# Minibinder mutations against a PIN domain-containing protein

The target is a PIN domain-containing protein from Cyanobacteriota.

Target sequence: MSAFLLDTHAFIWLSEDDPNLPDFLRERIDQADFVYVSIASLWEIAIKLNLGKLSLKQNYEIIGIELGYSDIIVLPISFRDTALIRHLPLHHRDPFDRMLIAQAMNHSLIVVSRDRAFDAYSIQRIW

Starting binder: DRDRWKALIASMSPELGERFLEALRDLVDAMMSGPPRPSDEERVAALDRLYDRFAPEVEREQQ

Co-folded model of the target and the binder:
């Protein structure tokens, strides 16, 4: 059984058919039993769009439509996730990525991310 | 699939666009609800109904 958690960039690249997401990962994601994106990633995207620090090839609304057609599950934040963050070593300081780490730990998910900083934690990463 | 939604949205007046976006946000939130999350068939049907609800209104505005 394979269960993946997409980091924010991996989710964007998947949604936009962007070649920055390697083909072998697209195939792994297509074949996975579960694919998640965190609500924290959607929050991060919304913030960066509002600030003008991110450009998407498509409207934010299209992402919502595509999520509706897809098997990708939006993972909510639990109290347990927040409690774990209090004890998370400060190897990675980005609050959105720290939430992804906590969720990956609590749900035993493999993180799909190009960012090697995730390797400092007791989680699996593929890239 | 993506193309038809892009075309529909691009064709809307600001007024129609506001009504559409409110309906879309409500639908997307409902589709993320769980447990249980709506099935694949239920999600596709709901999106198709939303599209079919607004497509005629876009046509009328273009006349």

Every gain, loss and tie described here is a computed estimate, as is every structure, and none is a measurement.

## Asp1 to Glu and Trp5 to Glu

The first variant changes binder Asp1 to Glu and Trp5 to Glu, and in silico it underperforms the starting design, which remains the incumbent (the best design so far). Asp1, at the N-terminus, has no stable contact, whereas Trp5 in helix 1 rests against target Ile65 and Tyr69 and hydrogen-bonds to the latter. The variant cannot be placed reliably on the target. Replacing a large aromatic ring with a carboxylate beside these residues is a plausible cause, though the two mutations are not separated.

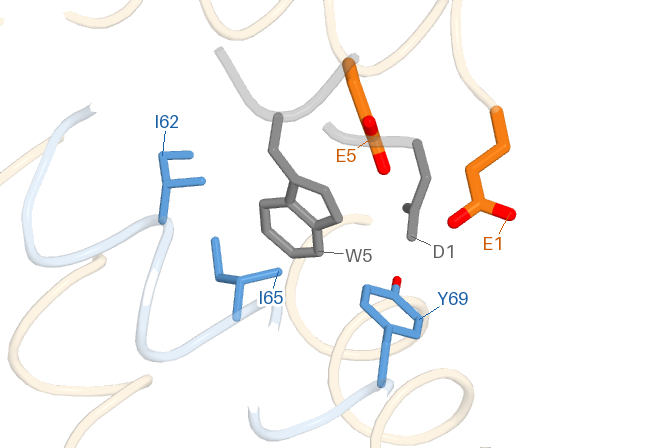
Trp5 to Glu and Asp1 to Glu, overlaid on the earlier pose, with old side chains gray, new ones orange, and target Ile62, Ile65 and Tyr69 blue. In every panel, a dashed line is a polar contact in that particular model; the discussion ignores those that don't recur across predictions.

## Asp40 to Leu

Predicted binding is far stronger after mutating Asp40 to Leu in binder helix 3. The aspartate sits close to another negative charge, target Asp71, while leucine is neutral and leans against target Tyr69. Relief of repulsion probably explains the gain, perhaps helped by the new packing. This variant becomes the incumbent.

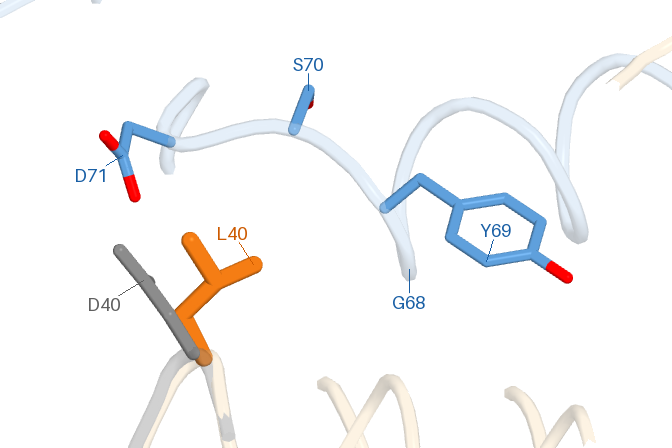
Asp40 to Leu beside target Gly68, Tyr69, Ser70 and Asp71.

## Ser11 to Thr

Ser11 to Thr, in binder helix 1, leaves predicted binding essentially unchanged. Neither residue keeps a contact with the target, so the extra methyl group apparently has nothing to act on. The incumbent keeps serine.

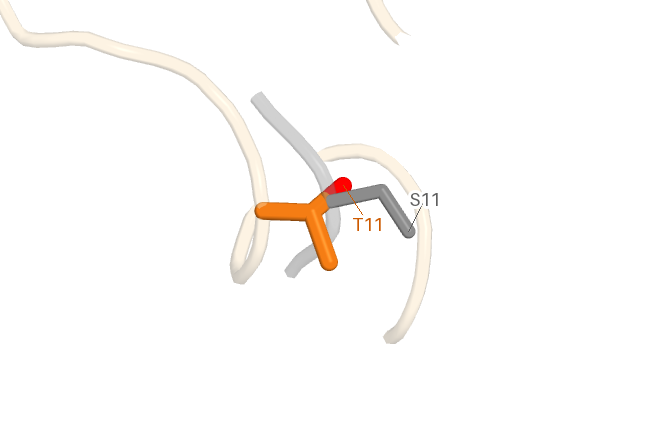
Ser11 to Thr, with no target residue near enough to draw.

## Asp48 to Val

Changing Asp48 to Val in binder helix 3 gives a variant that is inferior by the score, so it is dropped. In the incumbent, the aspartate only grazes target Tyr69, and valine makes no lasting contact. So small a difference in contacts does not readily explain the decline.

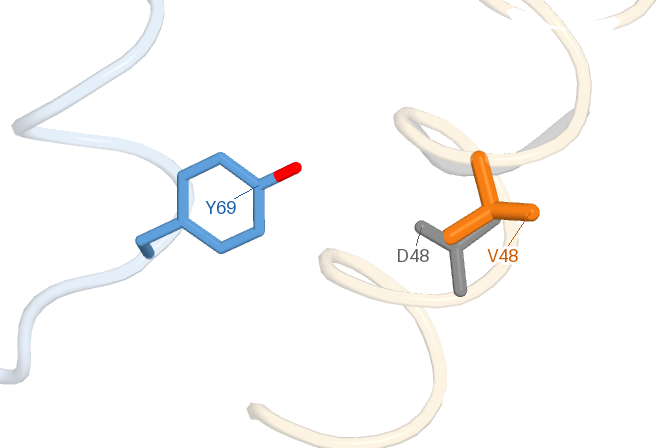
Asp48 to Val near target Tyr69.

## Leu47 to His

With Leu47 to His, also in helix 3, the binder underperforms by a wide margin in silico. Leucine lies against target Gly68 and Tyr69, whereas the histidine variant has no dependable binding pose. Glycine leaves the target's helix surface exposed, and an aliphatic side chain probably covers it better than a rigid, polar ring. Leu47 stays.

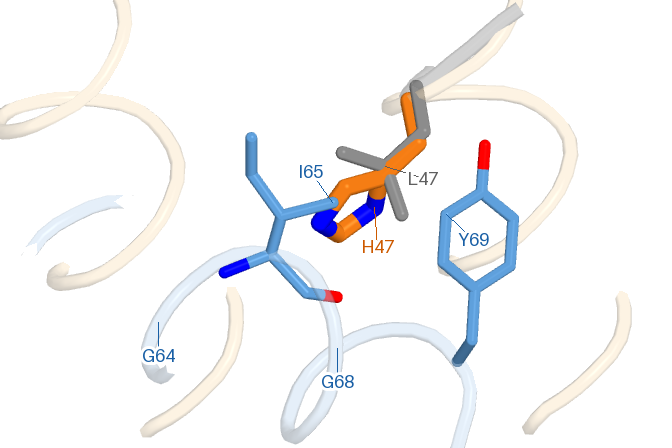
Leu47 to His with target Gly64, Ile65, Gly68 and Tyr69.

## Leu40 to Ile

Mutating binder Leu40 to Ile roughly ties the incumbent by the score. Both isomers touch target Tyr69, and neither brings a negative charge near target Asp71, which suggests that the exact branching matters little. Leucine is retained.

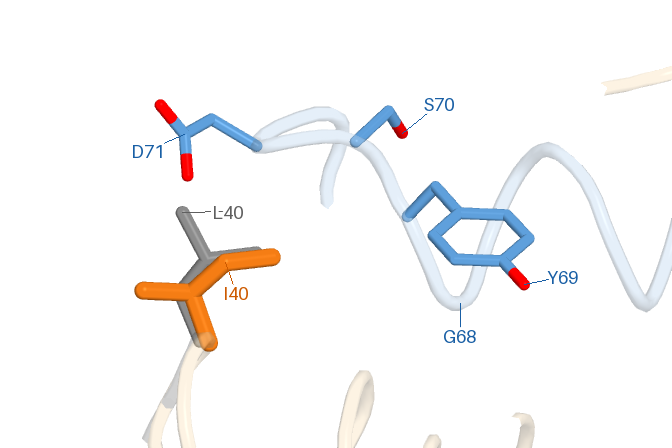
Leu40 to Ile alongside target residues Gly68 through Asp71.

## Arg4 to Trp

Arg4 to Trp, in binder helix 1, makes predicted binding much weaker. Arginine hydrogen-bonds to target Tyr69, and with tryptophan the binder's placement becomes uncertain. The bulky indole may be unable to reproduce a bond made by a long, flexible side chain. The incumbent stands.

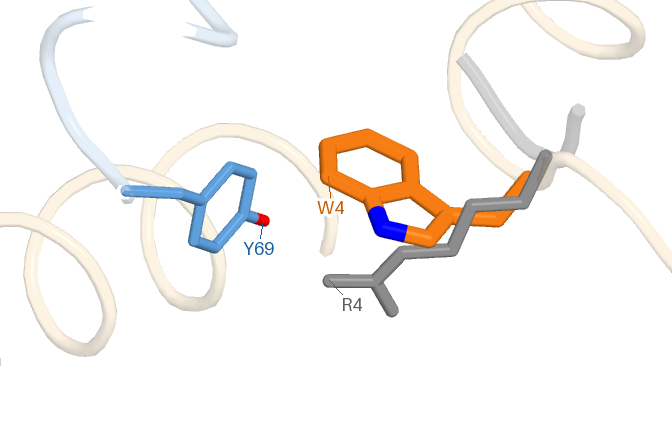
Arg4 to Trp, superimposed on the earlier pose beside target Tyr69.

## Arg43 to Val

The variant carrying Arg43 to Val in binder helix 3 is far inferior by the score and is set aside. Arginine does several jobs on the target: it hydrogen-bonds to the backbone of Gly68 and Ser70, lies against Gly68, and forms a salt bridge with Asp71. Valine is short, uncharged and has no side-chain hydrogen-bond donor, which probably explains why no convincing complex emerges.

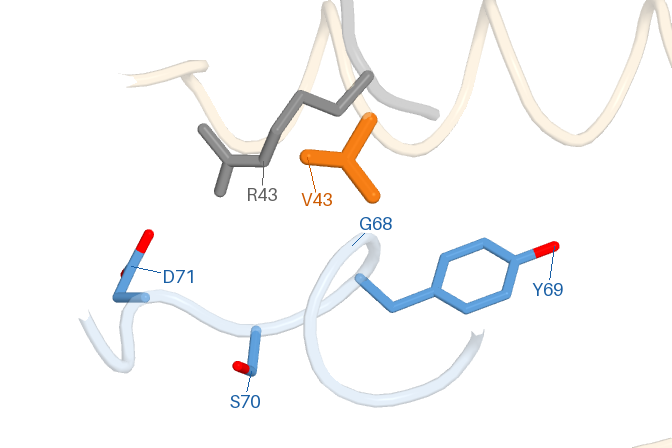
Arg43 to Val, overlaid on the earlier pose with target Gly68, Tyr69, Ser70 and Asp71.

## Val28 to His

In binder helix 2, Val28 to His heavily underperforms the incumbent in silico. Both side chains sit against target Gly64, but elsewhere binder Met32 loses its contact with target Val74 while binder Asp1 gains one with target Tyr69. One reading is that the larger, more polar ring fits poorly over the glycine and shifts the binder. Valine is kept.

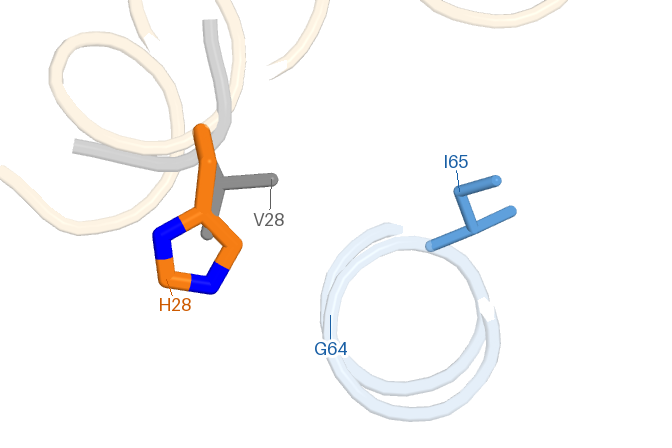
Val28 to His opposite target Gly64 and Ile65.

## Leu40 to Tyr and Val44 to Tyr

Predicted binding is far weaker when Leu40 to Tyr and Val44 to Tyr are combined in binder helix 3. Both positions touch target Tyr69 before and after, so the contacts alone do not explain the result. Two large rings a helical turn apart may crowd each other, but neither mutation can be blamed individually. Both are discarded.

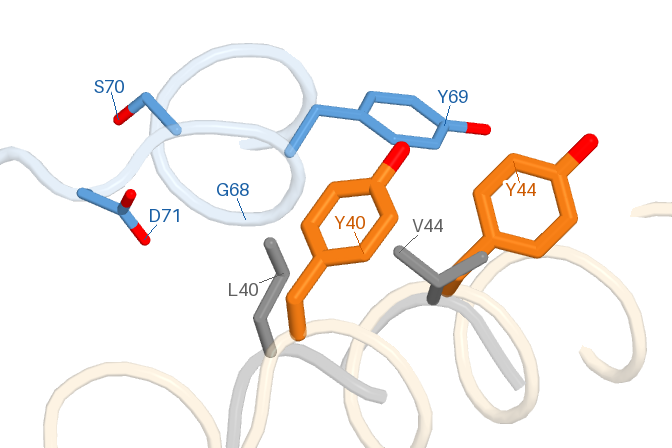
Leu40 to Tyr and Val44 to Tyr near target residues Gly68 through Asp71.

## Arg19 to Glu

Arg19 to Glu, in binder helix 2, performs about as well as the incumbent in silico. Neither side chain engages the target consistently, which may be why even a charge reversal is tolerated. The mutation is not carried forward.

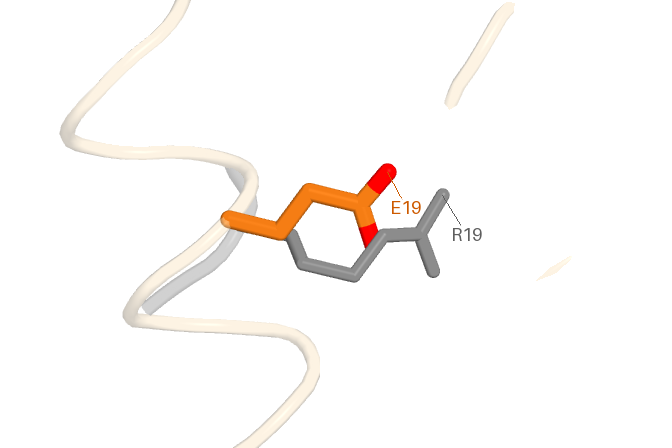
Arg19 to Glu, too far from the target for any of its residues to appear.

## Leu24 to Phe

Mutating Leu24 to Phe in binder helix 2 yields weaker predicted binding. Leucine contacts target Glu61 and Ile65. Phenylalanine keeps both and adds target Gly64, and binder Met32 now reaches target Leu67. The added contacts do not account for a decline, although the ring may be too bulky to sit comfortably here. The incumbent keeps leucine.

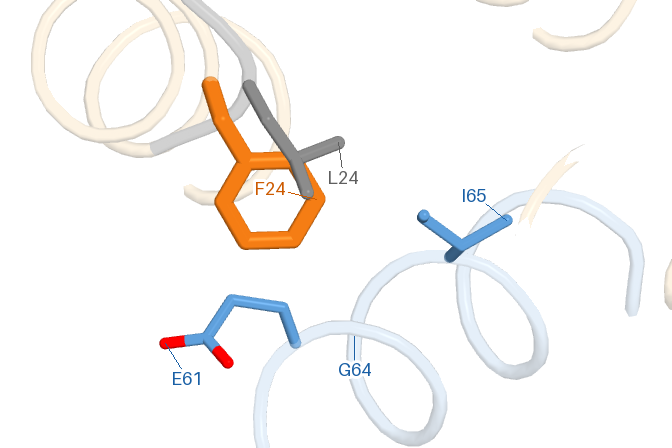
Leu24 to Phe against target Glu61, Gly64 and Ile65.

## Asp1 to Glu and Gly17 to Lys

Pairing binder Asp1 to Glu with Gly17 to Lys outperforms the incumbent in silico, and both mutations are carried forward. Where Asp1 has no regular partner, the longer Glu1 reaches target Tyr69, touching it and forming a hydrogen bond. Position 17, in helix 2, has no persistent target contact as either residue, but replacing glycine could stabilize the helix. Either mutation or both may contribute, since neither is tested alone.

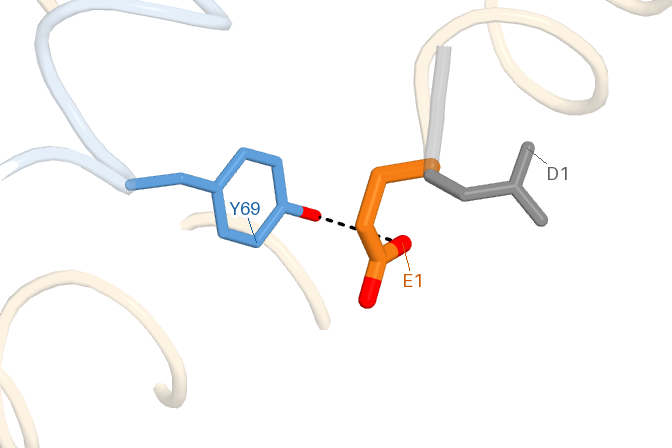
Asp1 to Glu next to target Tyr69.

## Lys6 to Leu and Arg43 to Ala

Together, binder Lys6 to Leu and Arg43 to Ala are greatly inferior to the new incumbent by the score, and neither is kept. Lys6, in helix 1, lies against target Gln58 and Ile62, while Arg43 touches target Gly68 and hydrogen-bonds to the backbone there and at Ser70. The variant has no well-defined position on the target. Its resemblance to Arg43 to Val suggests that losing the arginine could be enough, leaving the effect of Leu6 unknown.

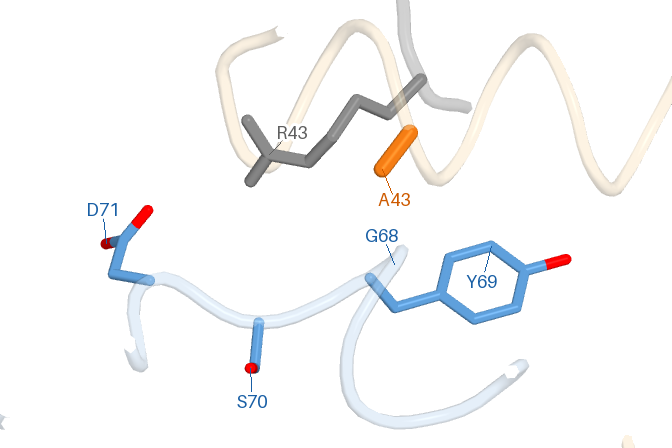
Arg43 to Ala, superimposed on the earlier pose with target residues Gly68 through Asp71.

## Lys6 to Asn

Predicted binding holds about level with binder Lys6 to Asn. The shorter side chain still touches target Ile62 but gives up target Gln58, and binder Arg2 stops packing against target Glu66. Position 6 therefore seems not to need a positive charge. The incumbent is unchanged.

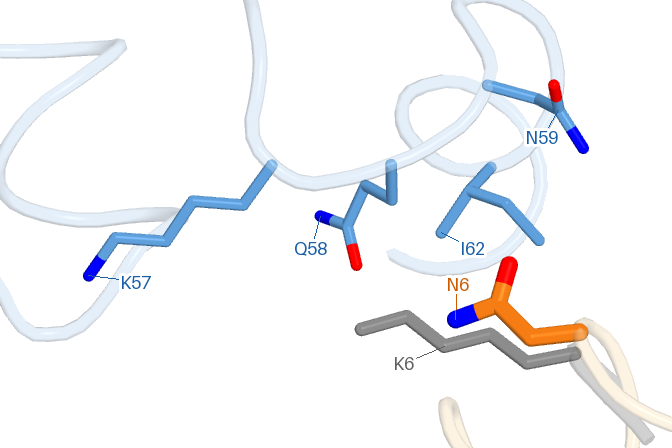
Lys6 to Asn near target Lys57, Gln58, Asn59 and Ile62.

## Leu40 to Lys

Binder Leu40 to Lys is on a par with the incumbent by the score, so leucine stays. Lysine trades packing against target Tyr69 for a hydrogen bond to that residue's backbone and a salt bridge with target Asp71. The packing between binder Arg2 and target Glu66 again disappears. Since leucine, isoleucine and lysine fare alike, the earlier large gain at this position probably comes mainly from removing the aspartate.

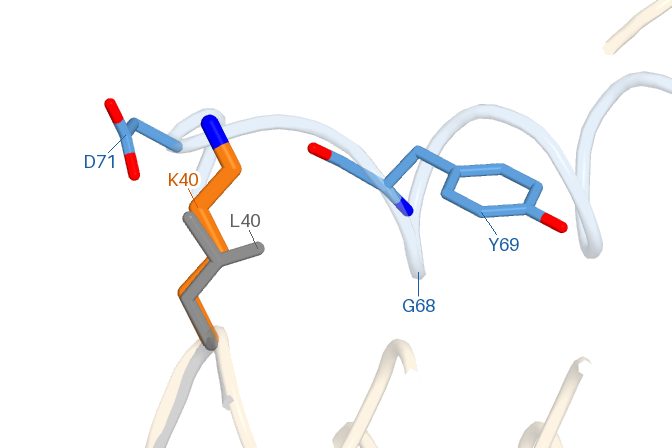
Leu40 to Lys with target Gly68, Tyr69 and Asp71.

## Arg25 to Trp

Arg25 to Trp, in binder helix 2, is superior by the score and becomes the incumbent. Arginine forms a salt bridge with target Glu61, whereas tryptophan lies against both Glu61 and its neighbor Tyr60. Elsewhere, binder Met32 gains contact with target Leu67, and binder Glu1 loses its hydrogen bond to target Tyr69. Burying surface under a broad ring may be worth more here than an ion pair that competes with water.

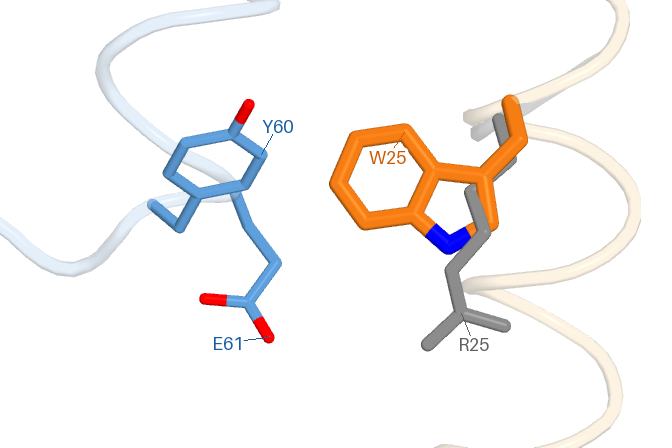
Arg25 to Trp beside target Tyr60 and Glu61.

## The resulting design and what the target wants

The overall best design carries Asp1 to Glu, Gly17 to Lys, Arg25 to Trp and Asp40 to Leu. Its predicted binding is far stronger than that of the starting design, and its interface is modelled with confidence.

Final binder: ERDRWKALIASMSPELKERFLEALWDLVDAMMSGPPRPSLEERVAALDRLYDRFAPEVEREQQ

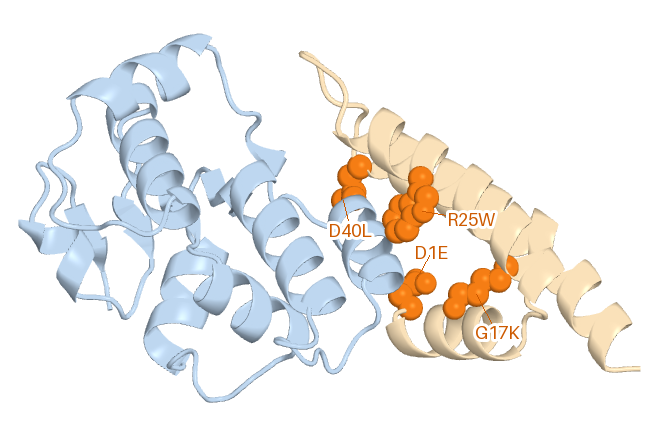
The whole final complex, with the target pale blue, the binder pale orange, and side chains that differ from the start as orange spheres.

The predictions favor a binder that covers the target helix from Tyr60 to Tyr69 with well-fitted nonpolar side chains. Binder Leu24 lies over target Glu61 and Ile65, binder Val28 over Gly64, and binder Met31 and Leu47 over Gly68. Large rings suit binder position 25 and apparently position 5. Target Tyr69 is a hub, surrounded by binder Glu1, Arg4, Trp5, Leu40, Val44 and Leu47.

At the target loop that follows, the predictions favor arginine at binder position 43, reaching the backbone and Asp71, with leucine, isoleucine or lysine at position 40. Binder Arg2 and Arg37 add polar contacts in the model and Met32 adds packing, though these, like Met31, are never mutated.

The computed results argue against aspartate at binder position 40, histidine at 28 or 47, phenylalanine at 24, tryptophan at 4, valine at 48, paired tyrosines at 40 and 44, and a short side chain at 43. Overall, they favor matching size and charge to each site over simply adding contacts.